# Reading a minibinder interface, swap by swap

A leucine in a loop of the target lies against the first and third helices of the starting binder, with a tyrosine, arginines and a tryptophan elsewhere in the site. The target is a flavodoxin domain-containing protein from Actinomycetes, and the binder has 63 residues.

Target sequence: MKNVLVAYATRMGATAEIAEAIADELRSADLAVDVRACSPDLDAAGYDAVVIGSPVYLNRWLKDAVDYLKRHATELSRRPVWLFQSGPCGEGAADEQIGAPVAVRKAAILIGTDPPRTFGGRLDRTKATGPVSRWMATGTYEGDFRDFDKIRAWASSIAGELTQPSSNGETRHRPAVPQSRRRHSRIKVDR

Starting binder: SLMEQLAAFFADDPESYDKVMKRIKKLYKKYGDKLSADEIIILAFDQYQYNPDGIDDYDDDDD

Backbone model:
């Protein structure tokens, strides 16, 4: 049984819930999974694979997640790693892909993994106070834009890669398309 | 926008939001001729993330 770490940072809890959903899907595929908040002492060396995620604010992952990637880059480079991020809110957010913040792109290169997969975020007006509450009352961004079917499908694809027979080659996460391509047009590229 | 994301980050903490907004204004006064508004907002947020208790300390000599 392969042992997987799902490490996360979270501001309001929404990304922690994404991490738990990923872990539940991986467990259903006969993987042993630990879910942990990113911290300096969270060692990757005890795991066969690692999934790491953070919300995106101001084109940044949260500090604990960025610091984790940097501090453990060497150990992460020795095993399969998948990255995810959450952030988009509003209409269409569940389908939106956004680019990785620069620090995360640099870390992904050092680790040898693809840019993060983007999932929708959650914005809960009932937690807002003061001036921010007034701003949120007029916006269309309030709500939960996470598509847990897409989250679970992504986790299932990870499980498929981890449980397929080994080819004796280096096992890396094999991503779909770059995360920064919001308006990808196959027609434009091929014409 | 970056300002909308800043507001969302501090949705449950208006006191820290106000501190970061004051920091943005001070940074704009000091670096507005060298840095863009977006760069200033990101800089203030980075300063907050790495030293949240000290975000008020940067311009104590401003008087």
């Amino acid at each position: 049984m392969k042992n997987v770490l799902v490490a996360y940072a979270t501001r309001m809890g929404a990304t922690a819930e994404i991490a738990e959903a990923i872990a539940d899907e991986l467990r259903s595929a006969d993987l042993a999974v630990d879910v942990r908040a990113c911290s300096p002492d969270l060692d990757a060396a005890g795991y066969d694979a690692v999934v790491i995620g953070s919300p995106v604010y101001l084109n940044r992952w949260l500090k604990d997640a960025v610091d984790y990637l940097k501090r453990h880059a060497t150990e992460l480079s020795r095993r399969p790693v998948w990255l995810f991020q959450s952030g988009p809110c509003g209409e269409g957010a569940a389908d939106e892909q956004i680019g990785a913040p620069v620090a995360v792109r640099k870390a992904a290169i050092l680790i040898g993994t693809d840019p993060p997969r983007t999932f929708g975020g959650r914005l809960d007006r009932t937690k807002a106070t003061g001036p921010v509450s007034r701003w949120m009352a007029t916006g269309t961004y309030e709500g939960d834009f996470r598509d847990f079917d897409k989250i679970r499908a992504w986790a299932s694809s990870i499980a498929g890669e981890l449980t397929q027979p080994s080819s004796n080659g280096e096992t890396r996460h094999r991503p779909a398309v770059p995360q920064s391509r919001r308006r990808h047009s196959r027609i434009k590229v091929d014409r | 926008s970056l300002m909308e994301q800043l507001a969302a980050f501090f949705a449950d903490d208006p006191e820290s939001y106000d501190k970061v907004m004051k920091r943005i204004k001070k940074l704009y006064k000091k670096y507005g001729d060298k840095l863009s508004a977006d760069e200033i907002i990101i800089l203030a947020f980075d300063q907050y993330q790495y030293n949240p208790d000290g975000i008020d300390d940067y311009d104590d000599d401003d008087d």

All structures and outcomes here are computed predictions about the interface, not measurements. Each design swaps binder residues in the reference, the best design so far, and is compared with it.

## 1. What does I42M do in helix 3?

Predicted binding is essentially unchanged, so the starting design remains the reference. The binder's I42 only grazes the target's L58 and R60, while the more flexible methionine rests against R60. That contact brings no evident gain.

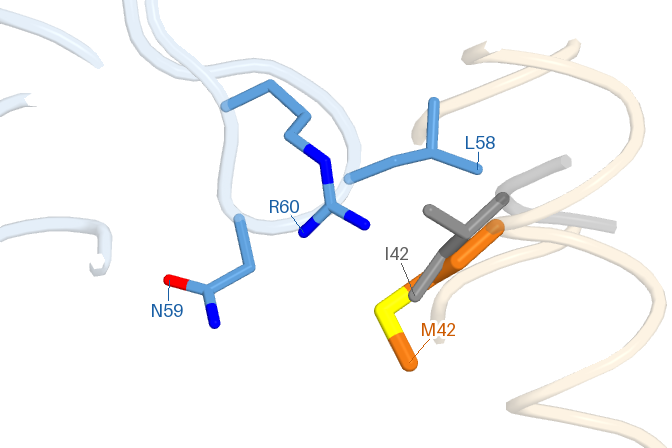
I42M beside target L58, N59 and R60, with the old side chain gray, the new one orange and target residues blue. Each close-up shows one of several predicted models, with close polar atoms joined by dashes; the text goes by what most predictions agree on, which may be fewer bonds.

## 2. How does helix 2 respond to Y17F?

Predicted binding is improved, and F17 enters the reference. The tyrosine packs against the target's V132, whereas phenylalanine reaches both V132 and W135. A ring without the polar hydroxyl probably suits this hydrophobic patch better.

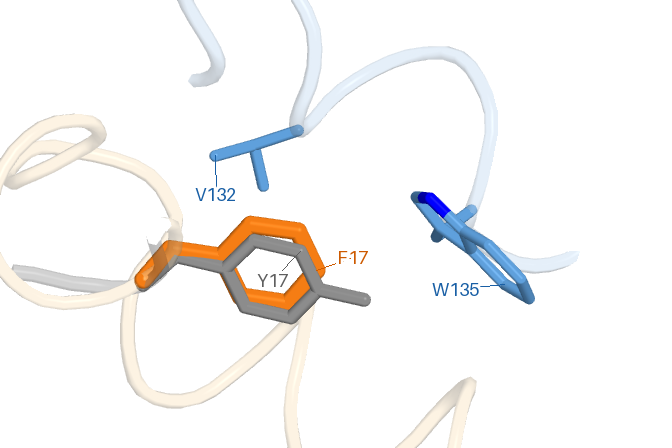
Y17F with target V132 and W135.

## 3. What comes of L2K+F9Y in helix 1?

The pair leaves predicted binding about unchanged and is not kept. Lysine lies against the target's L58 as leucine does, presumably through its hydrocarbon stem. Tyrosine preserves the backbone hydrogen bond from position 9 to the target's R11, along with the packing on R11, Y57 and L62.

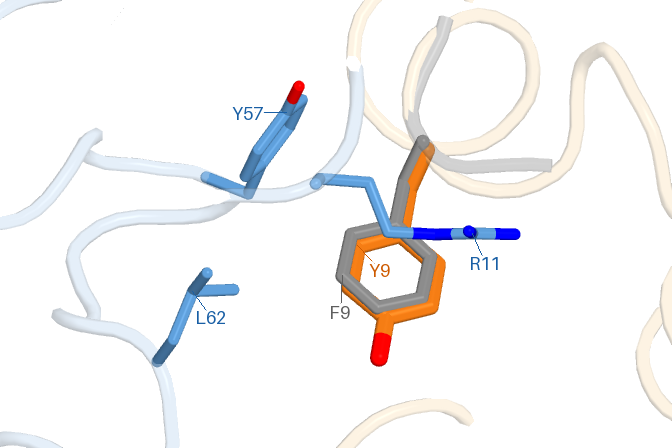
F9Y among target R11, Y57 and L62.

## 4. What happens with E4D+F17V?

Predicted binding is greatly reduced, and no reliable pose emerges. In the reference, E4 in helix 1 touches the target's A137, and F17 covers V132 and W135. Both replacements are shorter and may fall short of those partners, but either could be responsible. The reference stands.

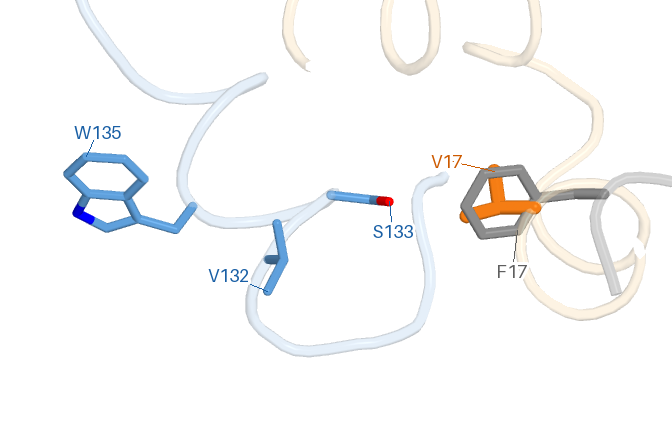
F17V near target V132, S133 and W135.

## 5. How does the design fare with F9D?

Predicted binding is sharply reduced, with no confident placement of the binder, so F9 stays. Its ring lies among the target's R11, Y57 and L62. Aspartate might seem a natural partner for arginine, but it probably leaves that space unfilled and puts a charge against nonpolar surface.

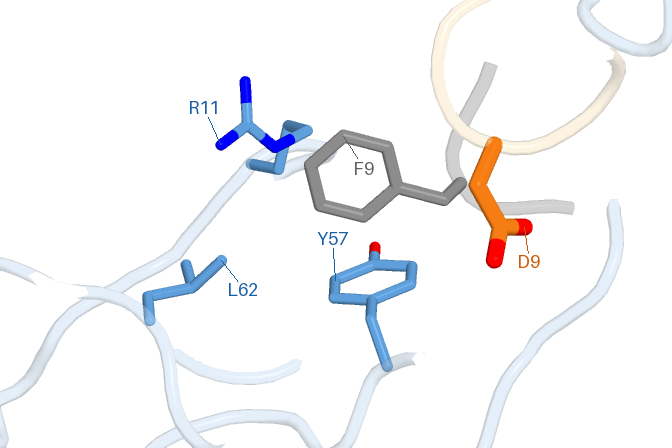
F9D with target R11, Y57 and L62.

## 6. What is the effect of D18K+F45V?

This design is dropped: predicted binding is far reduced and its pose is uncertain. D18 in helix 2 hardly meets the target's P131, while F45 in helix 3 spans Y57, L58 and R60. Losing that broad ring is the likelier cause, although the charge reversal at position 18 may contribute.

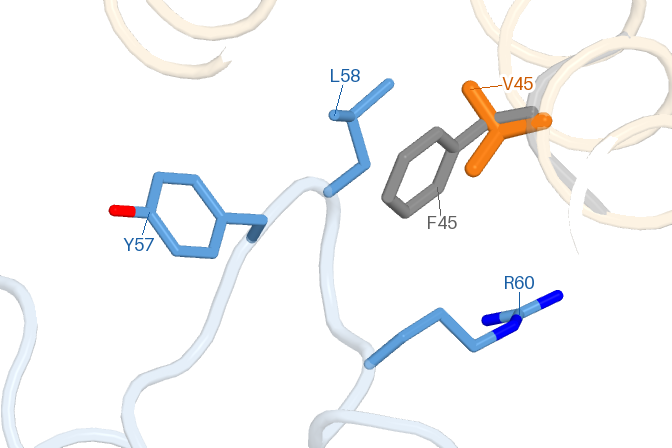
F45V laid onto the reference pose, by target Y57, L58 and R60.

## 7. Where does L6D+A8K lead?

It leads to heavily reduced predicted binding and no dependable pose, so neither swap is kept. Both sit in helix 1, where L6 packs on the target's L58 and A8 lightly brushes M12, Y57, L123 and M136. Aspartate would put a charge against a leucine, and lysine may crowd the space around the alanine. Their effects cannot be separated here.

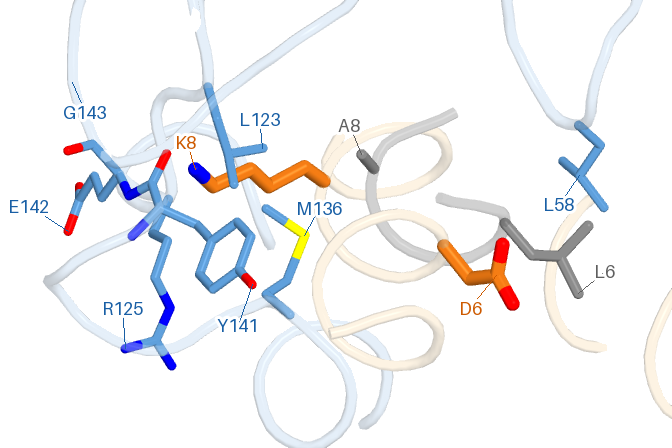
L6D+A8K laid onto the reference pose, with target residues including L58, L123 and M136.

## 8. What does Q49K change in helix 3?

Predicted binding is greatly reduced, the binder finds no clear position, and Q49 stays. In this reference the glutamine only skims the target's R60, W61, L62 and K63, though in the starting design it hydrogen-bonds to the K63 backbone. Such light contact explains little, but a lysine could be repelled by R60 and K63.

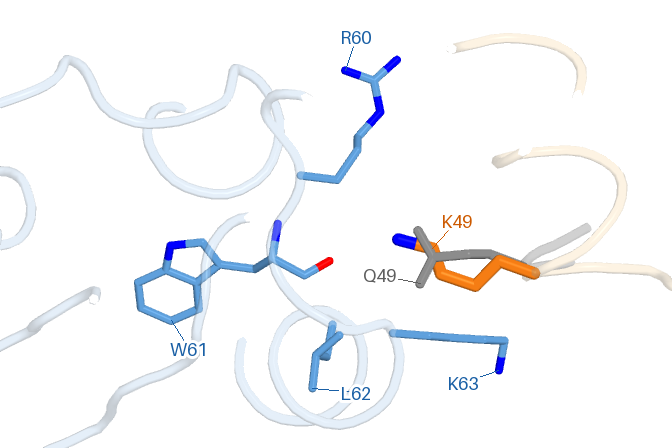
Q49K laid onto the reference pose, beside target R60, W61, L62 and K63.

## 9. How does L2I+F9V compare?

Predicted binding is steeply reduced, without a trustworthy pose, and the reference holds. L2 normally meets the target's L58, and F9 meets R11, Y57 and L62. Valine is hydrophobic but much smaller than either ring tolerated at position 9, which suggests that size matters there. L2I may share the blame, since branching near the backbone is less favorable in a helix.

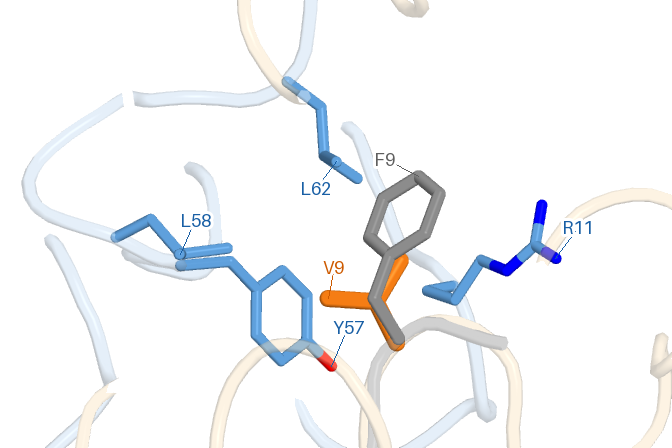
F9V with target R11, Y57, L58 and L62.

## 10. What follows from F17L?

Predicted binding is reduced, so F17 is retained. Leucine keeps the contact with the target's V132 but loses W135. Tyrosine also misses W135, so the advantage seems to lie in a ring that is both broad and nonpolar.

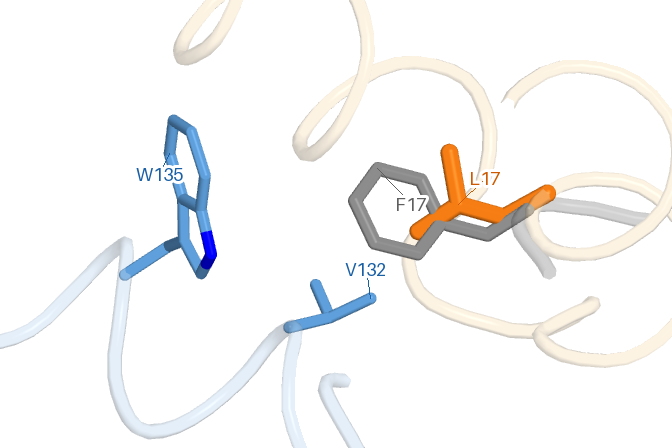
F17L next to target V132 and W135.

## 11. What does Q5E+D57E do?

With predicted binding improved, both swaps join the reference. In helix 1, E5 packs on the target's L58 and hydrogen-bonds to its backbone, just as Q5 does. Binder position 57, in a loop, has no lasting target contact before or after. The contacts do not explain the gain, though added negative charge may suit a site rich in arginine and lysine.

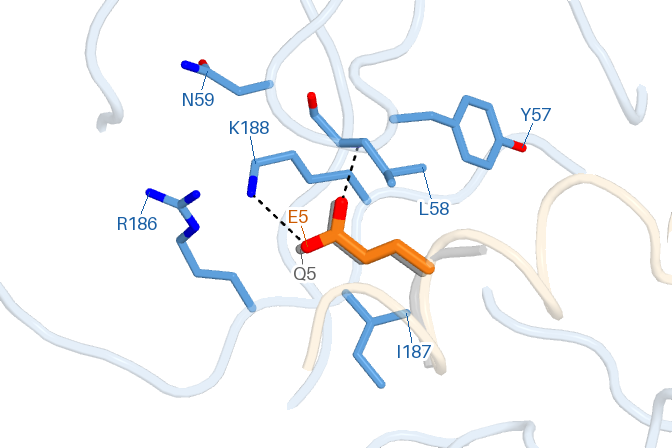
Q5E with target residues including L58, R186 and K188.

## 12. How does helix 3 respond to I42G?

Predicted binding is improved, and G42 is carried forward. In the current reference, isoleucine packs on the target's L58. Glycine gives that up, and its backbone hydrogen-bonds to R60. Removing the side chain may let the arginine reach the main chain, which neither isoleucine nor methionine appears to allow.

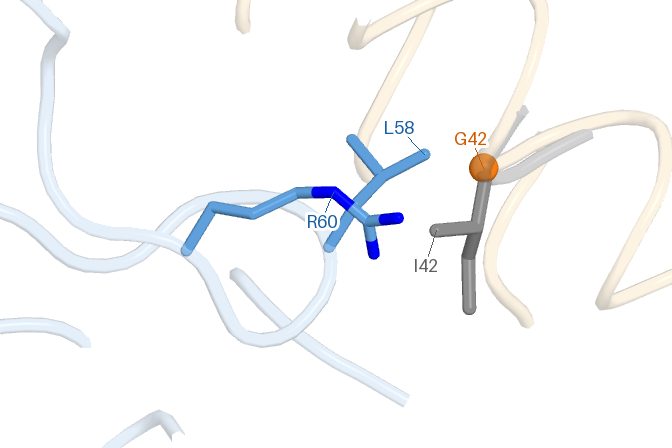
I42G beside target L58 and R60.

## 13. What comes of L2A+I41K?

The pair becomes the new reference, with improved predicted binding. In helix 1, alanine still touches the target's L58, so a large side chain seems unnecessary at position 2. In helix 3, K41 only grazes L58, as I41 does. These contacts reveal neither why the design gains nor which swap matters.

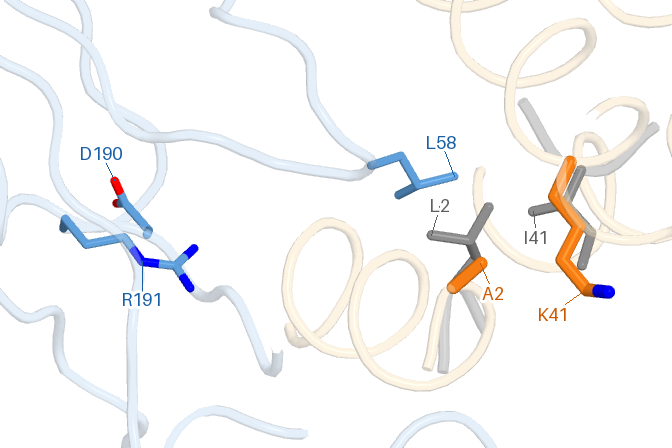
L2A+I41K with target L58, D190 and R191.

## 14. What is the effect of F10E+D13E?

Predicted binding is severely reduced and the pose is unresolved, so both swaps are discarded. F10 in helix 1 makes only glancing contact with the target's R11 and V132, and D13 in the following loop barely reaches R11. These contacts hardly account for the loss. F10 may support the binder's own fold, a role that glutamate would fill poorly.

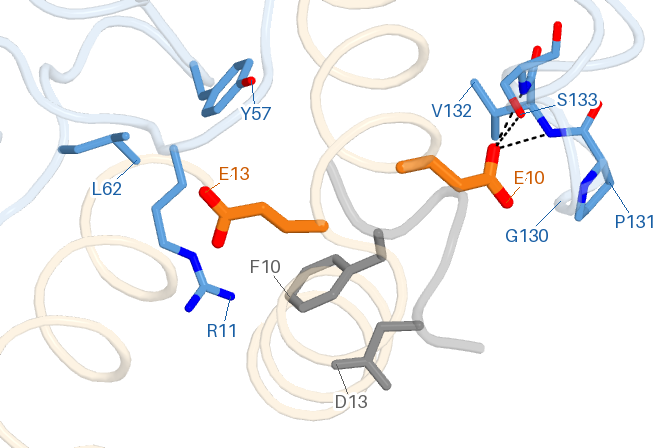
F10E+D13E near target residues including R11, P131 and V132.

## 15. What happens with L6V+D12E?

Predicted binding is greatly reduced, and the reference is kept. The binder shifts on the target: V6 leaves L58 and just brushes M136. In the loop, E12 keeps M12 but loses the salt bridge that D12 makes with R11. It instead packs on the target's A14 and P55 and hydrogen-bonds to T15 and, backbone to backbone, to R122.

Binder residues A2, E4 and A7 also lose their respective partners L58, A137 and W135. The new contacts apparently cannot compensate, and either swap could drive the shift.

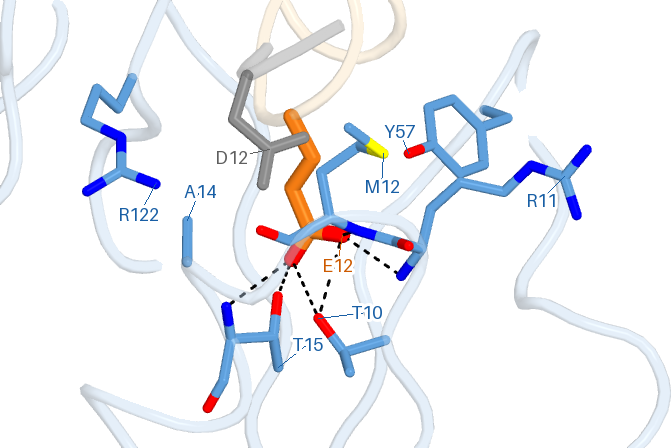
D12E with the old binder laid onto the new pose, near target residues including R11, M12, T15 and R122.

## 16. How does the design fare with F10Y?

Predicted binding is strongly reduced, with no convincing pose, and F10 stays. Its faint contacts with the target's R11 and V132 do not explain why one added hydroxyl costs so much. As with glutamate, the polar group may be unwelcome in a tight, nonpolar setting.

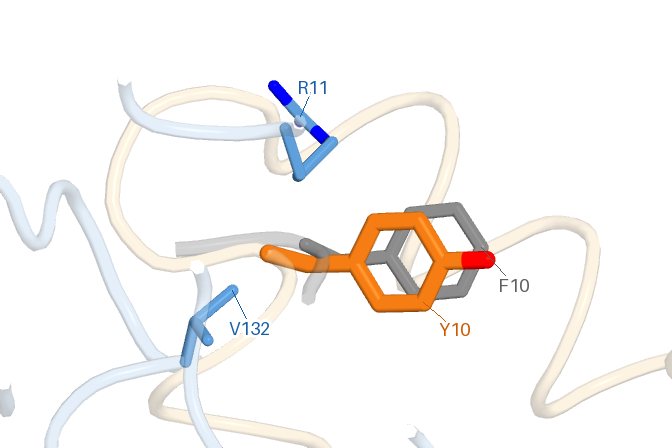
F10Y laid onto the reference pose, near target R11 and V132.

## What this target wants

The best design is number 13, carrying L2A+Q5E+Y17F+I41K+I42G+D57E. Its predicted binding is greatly improved over the start, and its modelled interface is confident.

Final binder: SAMEELAAFFADDPESFDKVMKRIKKLYKKYGDKLSADEIKGLAFDQYQYNPDGIDEYDDDDD

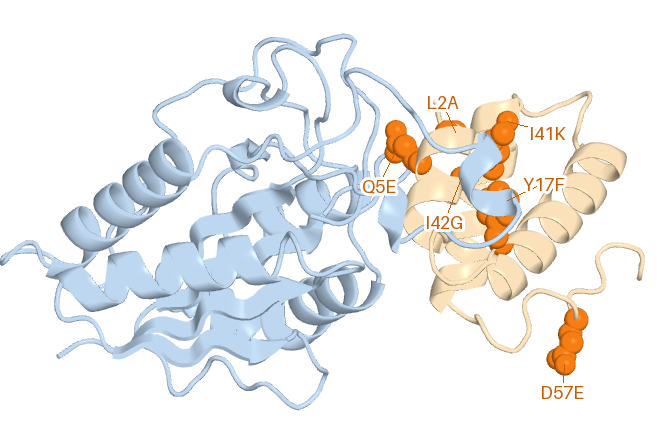
The final complex, with the target pale blue, the binder pale orange and side chains that differ from the start as orange spheres.

The predictions favor an aromatic ring at binder position 9 against the target's R11, Y57 and L62, and phenylalanine at 17 against V132 and W135. Binder L6 and F45 provide hydrophobic cover for the target's L58, and D12 pairs with R11. These three look worth keeping, although each is changed only alongside another swap. Position 2 can be small.

Polar contacts complete the modelled interface. Binder E5 hydrogen-bonds to the target's L58 backbone, A11 to T129 and Q49 to the K63 backbone. The target's R60 meets both the backbone of binder G42 and the charge of D46, and the predictions favor leaving position 42 without a side chain.

They weigh against small side chains at binder position 9, smaller ones at 17, lysine at 49 and polar replacements for F10. Positions 10 and 49 deserve care even when they appear to touch the target only lightly.